Student: How can a small protein grip a surface that mixes charged side chains, small nonpolar patches and loops rich in glycine and proline?

Tutor: It has to cover nonpolar groups while giving buried polar ones a partner to replace water. That is the problem on this bacterial chorismate mutase. All structures and outcomes here are computed, and none is measured.

Student: Here are the target and an 87-residue minibinder.

Target: MSPVRGVRGATTVPANDRAPILSATRELLELMVGANGIVPADVASVWFTVTPDLDAEFPAFAAREIGWTAVPLICGREIPVAGALPLCIRVLIHWNTDVTQAEVRHVFLHGARALRPRWALDLPGDPPLEPGAVEREAKGYERESL

Starting binder: MKIKKLKFEELKEEDKEIVKEAYKKAKEFFPNMKEKNGVGYAKLKNGEYVYIRMLARNGKPNLLAINKKTGRISLFASEESLEKYLE

Computed backbone of the complex, before any changes:
């Protein structure tokens, strides 16, 4: 009986339109899958949130586009905390796996890299994170973002 | 040719060093990637990358790509995923 692990991801979208939302979500899901070696049969559920400025499409449809037609999916609106990162899609995968917590790889892309610098993955065209961002997160100088 | 698939021996000598270092880092950051399955070059919009094609524990490939100028590392699901970033 495999334990369950939570896998986090986040990304930003350039515009509140269907195609950018689905493209950004698919990119994020594919990298979360690739970094961990996930197969759909082992996925218990996927939860998505979107910031209030993203309402043109359900990001969950990106999971259907990659063939996750039997995986339970749910979308919700992210809590609109003042000053929080806008145009952001967040994902939580519940994954049945023998992988330990230390082996789980969370994936934070584009503007969302600033939320968890130690879990950031660069893609072509991304600006560098601010100097020292990884070190500051590691030392706990700032509260961790979601 | 924007994407060029190669065998390790066909890489330029200095790029072999880049790949070796990236593979070492990959084992630390992505322990779920199990074995190398090829290399290549890609000319992407922010420069040339050398990449390692790796198999994940689920048997599917991923690319660990290194920007040759900056040394920054990206992960891609496949050569197809690179196509949206071609110069």
């Amino acid at each position: 009986m495999s334990p369950v692990r939570g896998v986090r991801g986040a990304t930003t979208v350039p515009a509140n339109d269907r195609a950018p939302i689905l493209s950004a979500t698919r990119e994020l899901l594919e990298l979360m899958v690739g970094a961990n070696g996930i197969v759909p049969a082992d996925v218990a559920s996927v939860w998505f949130t979107v910031t209030p400025d993203l309402d043109a499409e359900f990001p969950a449809f990106a999971a259907r586009e990659i063939g996750w037609t039997a995986v339970p999916l749910i979308c919700g609106r992210e809590i609109p905390v003042a000053g929080a990162l806008p145009l952001c899609i967040r994902v939580l995968i519940h994954w049945n796996t023998d992988v330990t917590q230390a082996e789980v790889r969370h994936v934070f892309l584009h503007g969302a890299r600033a939320l968890r610098p130690r879990w950031a993955l660069d893609l072509p065209g991304d600006p560098p994170l601010e100097p020292g961002a990884v070190e500051r997160e590691a030392k706990g100088y700032e509260r961790e973002s979601l | 040719m924007k994407i060029k698939k190669l065998k390790f021996e066909e890489l330029k000598e200095e790029d072999k060093e880049i790949v070796k270092e990236a593979y070492k880092k990959a084992k630390e950051f992505f322990p779920n990637m199990k074995e190398k399955n090829g290399v290549g070059y890609a000319k992407l919009k922010n420069g040339e990358y050398v990449y390692i094609r790796m198999l994940a524990r689920n048997g599917k490939p991923n690319l660990l790509a290194i920007n040759k100028k900056t040394g920054r590392i990206s992960l891609f699901a496949s050569e197809e995923s690179l196509e949206k970033y071609l110069e």

Each trial makes a substitution in the parent sequence, the best binder so far. What does Pro31Tyr do?

Tutor: Its predicted effect is strongly negative. The binder's loop residue Pro31 rests against the target's Glu103 and Arg105, whereas the tyrosine variant has no reliable placement. Proline restricts the backbone, so it may hold this loop in shape.

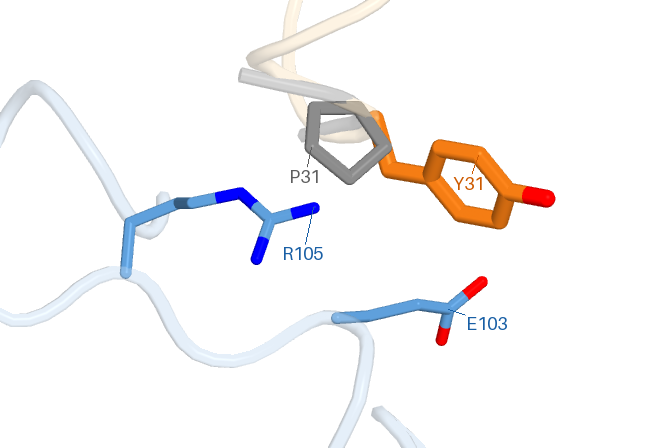
Pro31Tyr near the target's Glu103 and Arg105, with the old side chain gray, the new one orange and target residues blue. Throughout, dashed lines are the polar contacts of just the one model drawn; the text counts only contacts that most of the models share.

Student: And Lys45Glu?

Tutor: The predicted effect is negative, by a wide margin. The binder's Lys45 sits in a loop without a steady target contact, yet reversing its charge leaves the docking uncertain. The contacts do not explain this.

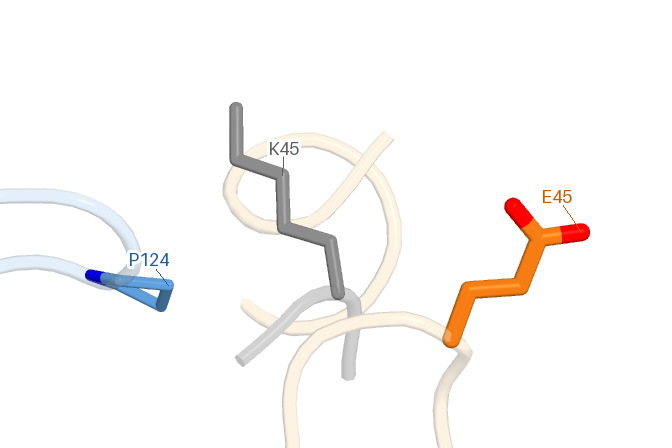
Lys45Glu, with the target's Pro124.

Student: What about Arg57Leu?

Tutor: The predicted effect is positive, and this becomes the parent sequence. In the binder's loop, Arg57 lies against the target's Gly37 and Val99. Leucine only grazes those and Asn36, while the binder's Ala77 gains contact with the target's Glu30. Since leucine makes little contact itself, the benefit may come from removing a long, charged side chain beside an uncharged patch.

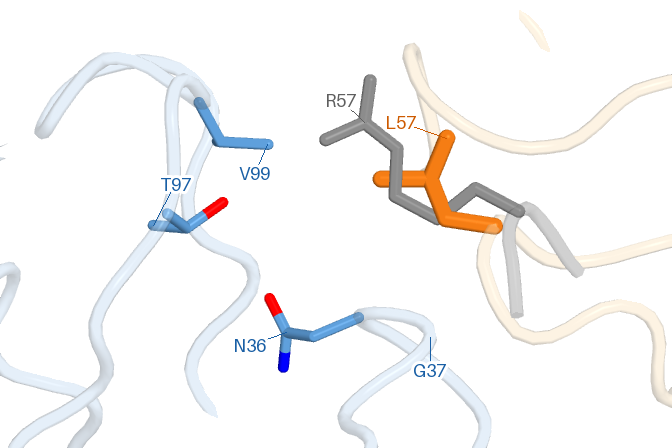
Arg57Leu, with the target's Asn36, Gly37, Thr97 and Val99.

Student: How does Leu57Lys compare with that parent?

Tutor: It has a large negative predicted effect. Of leucine's light contacts, lysine retains just the target's Gly37. The binder's Asn58 and Arg72 lose hydrogen bonds to the backbone of target residues Ile38 and Pro127, respectively. The binder's Asn62 switches its backbone partner from the target's Gly34 to Ala35, and its Leu75 gains the target's Leu121. Restoring a charge seems to shift the wider interface, so Leu57 stays.

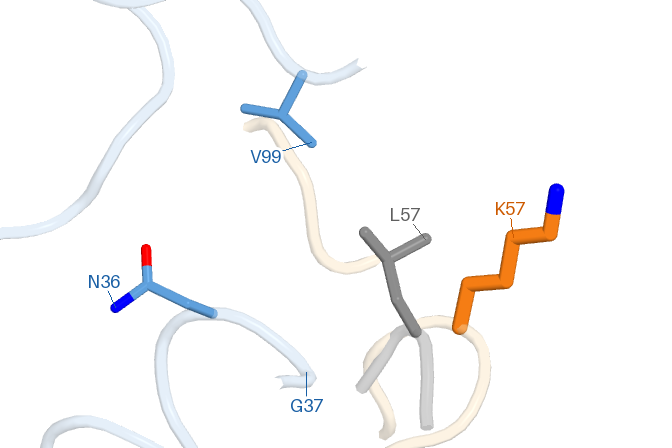
Leu57Lys, with the target's Asn36, Gly37 and Val99.

Student: What happens with Phe76Pro?

Tutor: The predicted effect is sharply negative. Phe76, on a binder strand, covers the target's Leu123 and Pro124, a natural nonpolar match. With proline, no dependable arrangement emerges. It removes both the aromatic ring and a backbone hydrogen-bond donor, so packing and strand geometry could both suffer.

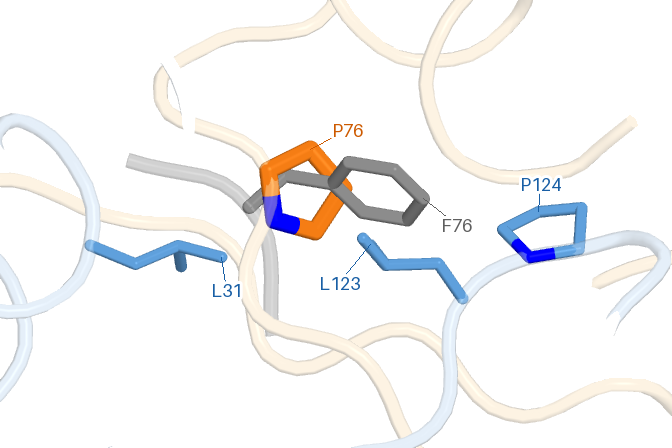
Phe76Pro, with the target's Leu31, Leu123 and Pro124.

Student: And Asn58Ile?

Tutor: This is strongly negative in the prediction. The binder's loop residue Asn58 nestles against the target's Gly37 and hydrogen-bonds to the backbone of Ile38. The isoleucine variant cannot be positioned with confidence. Exposed backbone favors a polar partner, and a branched hydrocarbon side chain probably serves it poorly.

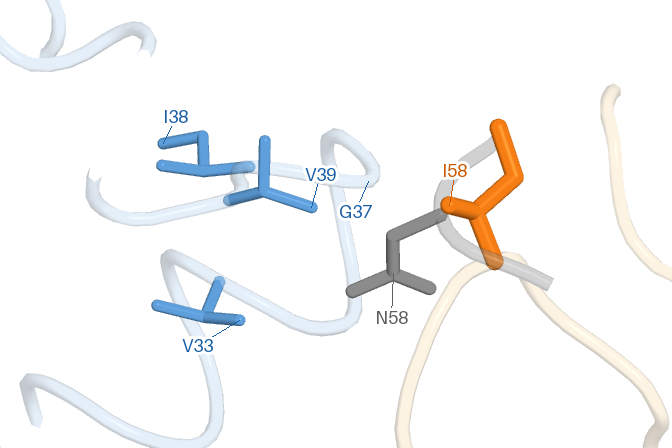
Asn58Ile, with the target's Val33, Gly37, Ile38 and Val39.

Student: What does Asn32Tyr do?

Tutor: Its predicted effect is large and negative. In the parent sequence, loop residue Asn32 just brushes the target's Val99 and Glu103. Tyrosine makes fuller contact with Val99, but the binder's Asn58 loses its hydrogen bond to the target's Ile38 backbone. The ring may gain its own contact by displacing a more useful one.

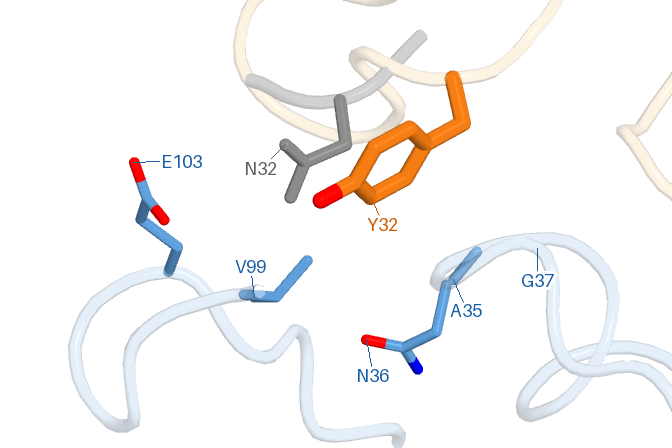
Asn32Tyr, with the target's Ala35, Asn36, Gly37, Val99 and Glu103.

Student: How does Leu44His fare?

Tutor: The predicted effect is heavily negative. Leu44, in a binder loop, lightly touches the target's Pro124, and with histidine the complex is poorly defined. So slight a contact hardly accounts for this; leucine may also support the binder's own structure.

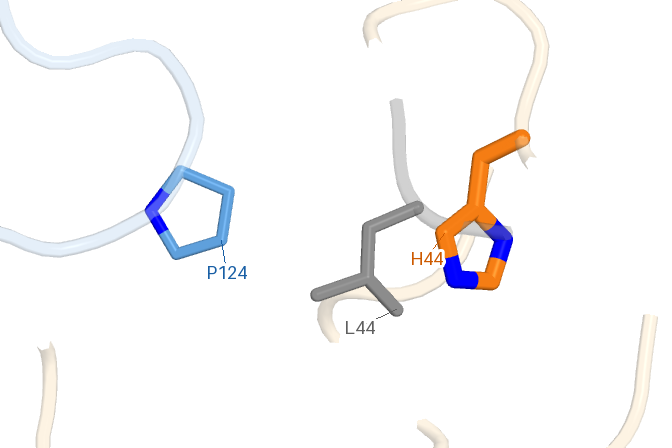
Leu44His, with the target's Pro124.

Student: What about Leu57Asp?

Tutor: Here the predicted effect is strongly negative. Aspartate leaves leucine's neighbors on the target, Asn36, Gly37 and Val99, and only skims Gly34. The binder's Leu44 and Ser74 gain contact around the target's Pro124, but its Phe30, Met33 and Asn46 lose the target's Arg105, Ala35 and Pro124, respectively. Arginine, lysine and aspartate all trail leucine, suggesting that charge of either sign is unwelcome here.

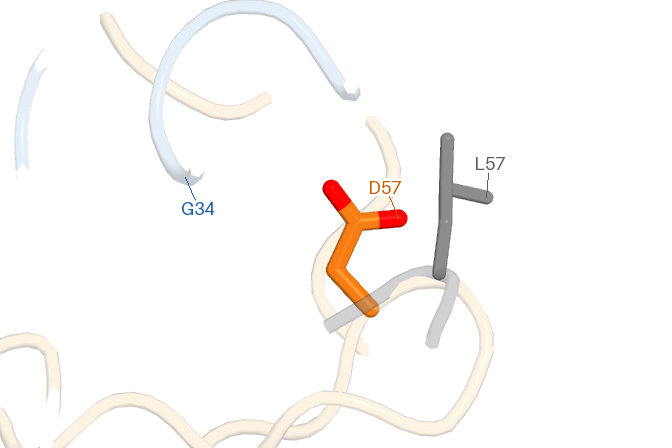
Leu57Asp, with the target's Gly34.

Student: And Phe30Arg?

Tutor: The prediction shows a large negative effect. The binder's loop residue Phe30 lies against the target's Ala35 and Arg105, while the arginine variant finds no trustworthy fit. An aromatic ring can sit comfortably beside an arginine, whereas another positive charge would probably be repelled.

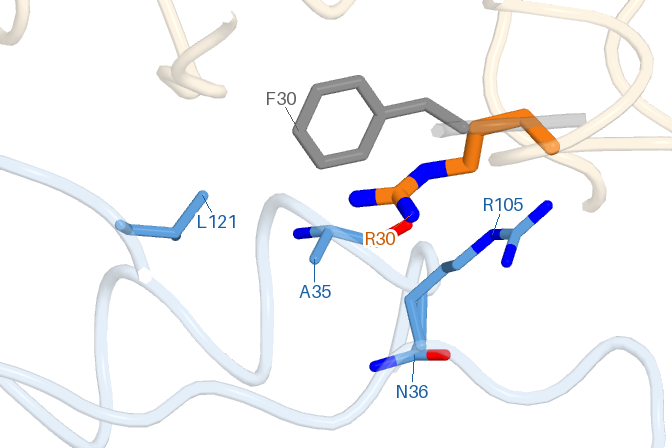
Phe30Arg, with the target's Ala35, Asn36, Arg105 and Leu121.

Student: What comes of Tyr85Met?

Tutor: A strongly negative predicted effect. Tyr85, on the binder's second helix, hydrogen-bonds to the target's Glu27 and leans on Leu123 and Pro124. With methionine, the binder's placement is unresolved. Methionine is nonpolar but has neither the flat ring nor the hydroxyl, and either loss could matter.

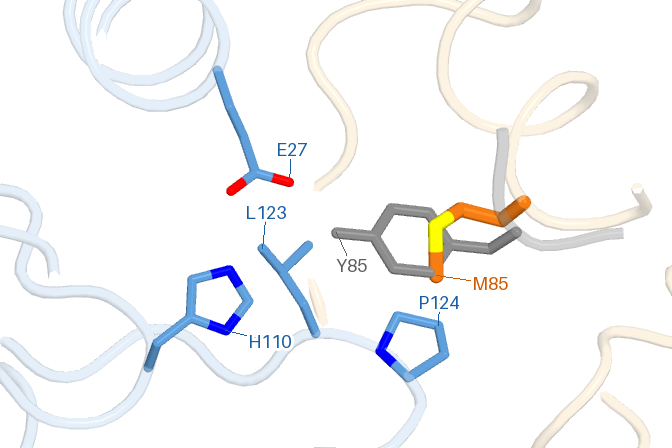
Tyr85Met, with the target's Glu27, His110, Leu123 and Pro124.

Student: How about Phe30Tyr?

Tutor: Its predicted effect is positive, so it joins Leu57 in the parent sequence. Phenylalanine contacts the target's Ala35 and Arg105; tyrosine keeps Arg105 alone, and the binder's Leu75 gains contact with the target's Leu121. Taken with Phe30Arg, this suggests that an aromatic ring suits the position. The hydroxyl may suit the polar surroundings, but no new hydrogen bond appears to explain the gain.

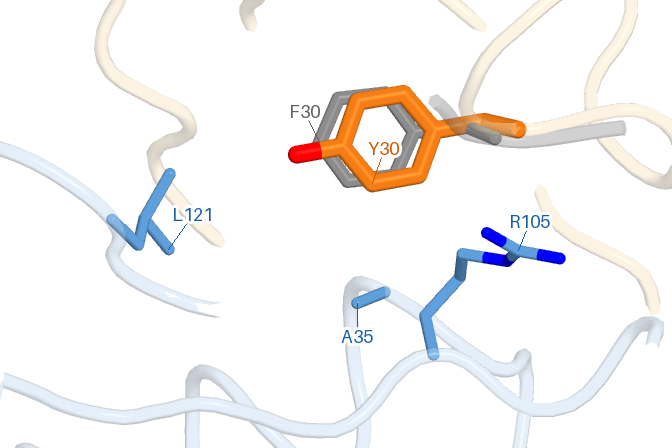
Phe30Tyr, with the target's Ala35, Arg105 and Leu121.

Student: What does Met33Leu do to that parent?

Tutor: The predicted effect is steeply negative. The binder's loop residue Met33 touches the target's Ala35, and the leucine variant has no convincing docked position. Both side chains are nonpolar, so shape may be the issue: methionine is slender and flexible, while leucine branches.

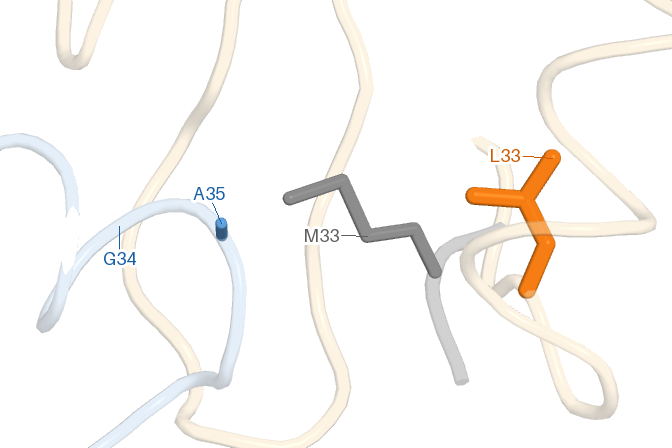
Met33Leu, with the target's Gly34 and Ala35.

Student: And Ser81Phe?

Tutor: It produces a large negative predicted effect. Ser81, on the binder's second helix, has no consistent target partner. Phenylalanine reaches the target's Arg26, Glu27 and Glu30, but these are all charged. The ring may screen them from water without offering hydrogen bonds in return.

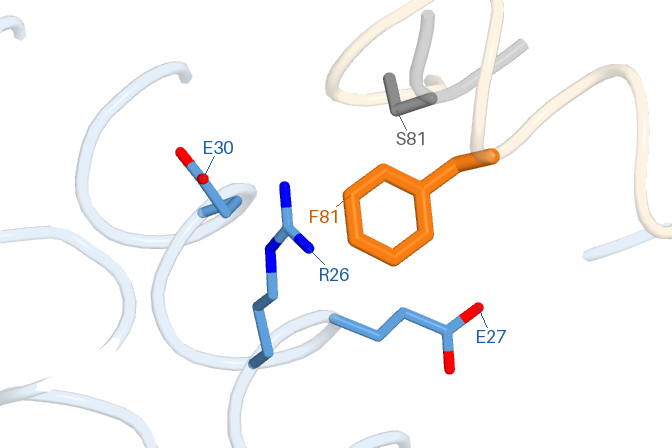
Ser81Phe, with the target's Arg26, Glu27 and Glu30.

Student: What about Leu44Phe?

Tutor: The predicted effect is decidedly negative, another large drop. Leucine now sits against the target's Pro124, and so does phenylalanine. The binder's Tyr30 even gains the target's Ala35, and its Lys84 forms a salt bridge with the target's Glu27. These contacts do not explain the outcome. Since histidine also fares poorly, the binder's position 44 may accommodate rings badly.

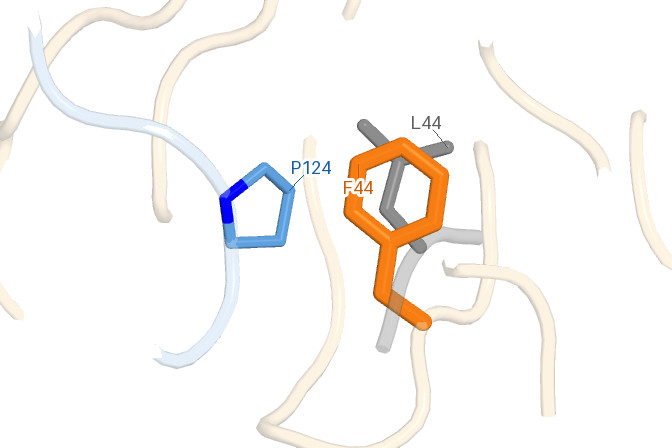
Leu44Phe, with the target's Pro124.

Student: How does Leu57Lys fare with Tyr30 in place?

Tutor: Again the predicted effect is strongly negative. Lysine grazes the target's Gly37 and Val99 but loses leucine's touch on Asn36. The binder's Asn32 gains a hydrogen bond to the target's Glu103 backbone, and its Lys84 pairs with the target's Glu27. However, the binder's Arg72 again loses its bond to the target's Pro127 backbone. The apparent preference for an uncharged residue holds in both backgrounds.

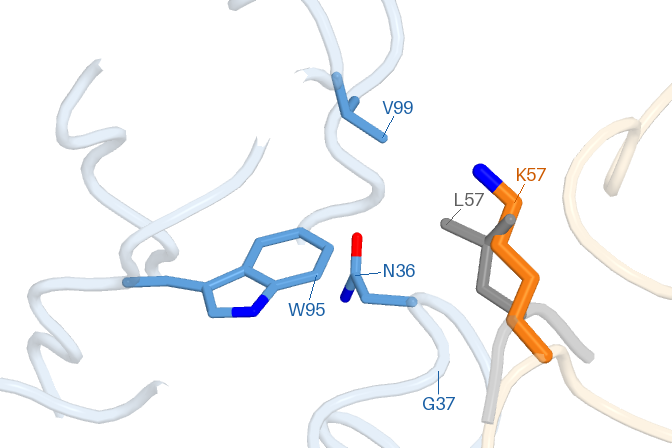
Leu57Lys, with the target's Asn36, Gly37, Trp95 and Val99.

Student: And Asn32Lys?

Tutor: The predicted effect is negative, and large. Asparagine's faint contacts with the target's Val99 and Glu103 disappear, and lysine finds no steady partner, although the binder's Tyr30 gains the target's Ala35. A nearby glutamate does not guarantee a salt bridge. With tyrosine also trailing, this binder loop may need a compact residue.

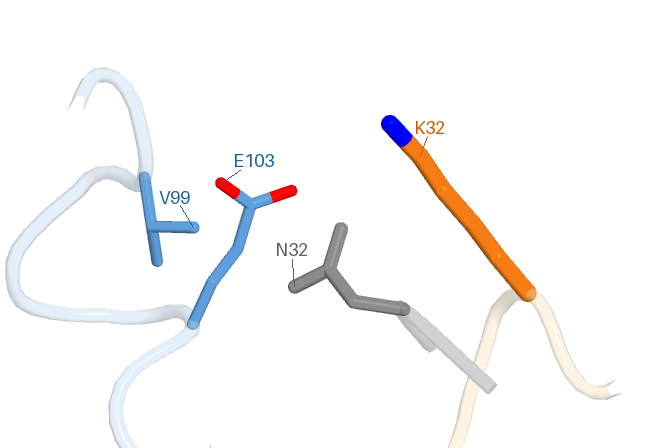
Asn32Lys, with the target's Val99 and Glu103.

Student: Which design is best overall?

Tutor: The one carrying Arg57Leu and Phe30Tyr. Together their predicted effect relative to the start is strongly positive, and the interface is modelled with confidence, though real binding remains unknown.

Final binder: MKIKKLKFEELKEEDKEIVKEAYKKAKEFYPNMKEKNGVGYAKLKNGEYVYIRMLALNGKPNLLAINKKTGRISLFASEESLEKYLE

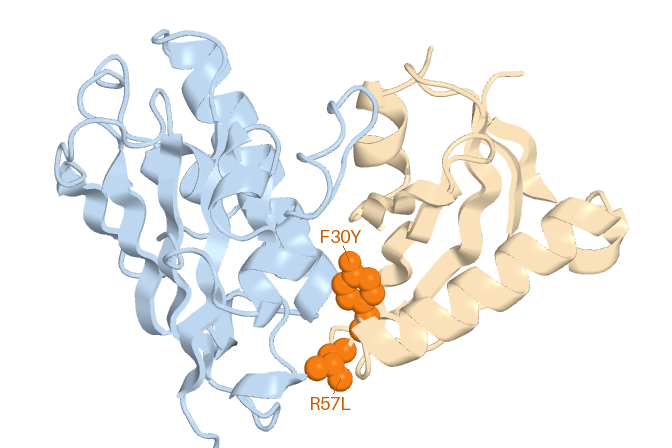
The final complex, with the target pale blue, the binder pale orange and the side chains that differ from the start as orange spheres.

Student: So what does this target want from a binder?

Tutor: The predictions favor nonpolar cover for its nonpolar patches and polar partners for its exposed backbone. The binder's Leu44, Phe76 and Tyr85 gather around the target's Pro124, with Tyr85 also hydrogen-bonding to the target's Glu27. The binder's aromatic Tyr30 meets the target's Arg105, flexible Met33 meets Ala35, and small, polar Asn58 bonds to the Ile38 backbone.

Other contacts appear in the model but go untested by substitution. The binder's Leu75 covers the target's Leu31, Ala35 and Leu121. Its Arg72 and Lys84 form salt bridges with the target's Asp122 and Glu30, respectively, and its Arg72 and Ser74 bond to backbone in the target loop that includes Asp122.

On the binder, the predictions favor an uncharged leucine at 57, a compact asparagine at 32, and keeping Pro31 and Lys45. They disfavor charge at 57, arginine at 30, rings at 44, proline at 76, and a bulky nonpolar group at 81, where it faces the target's charged helix.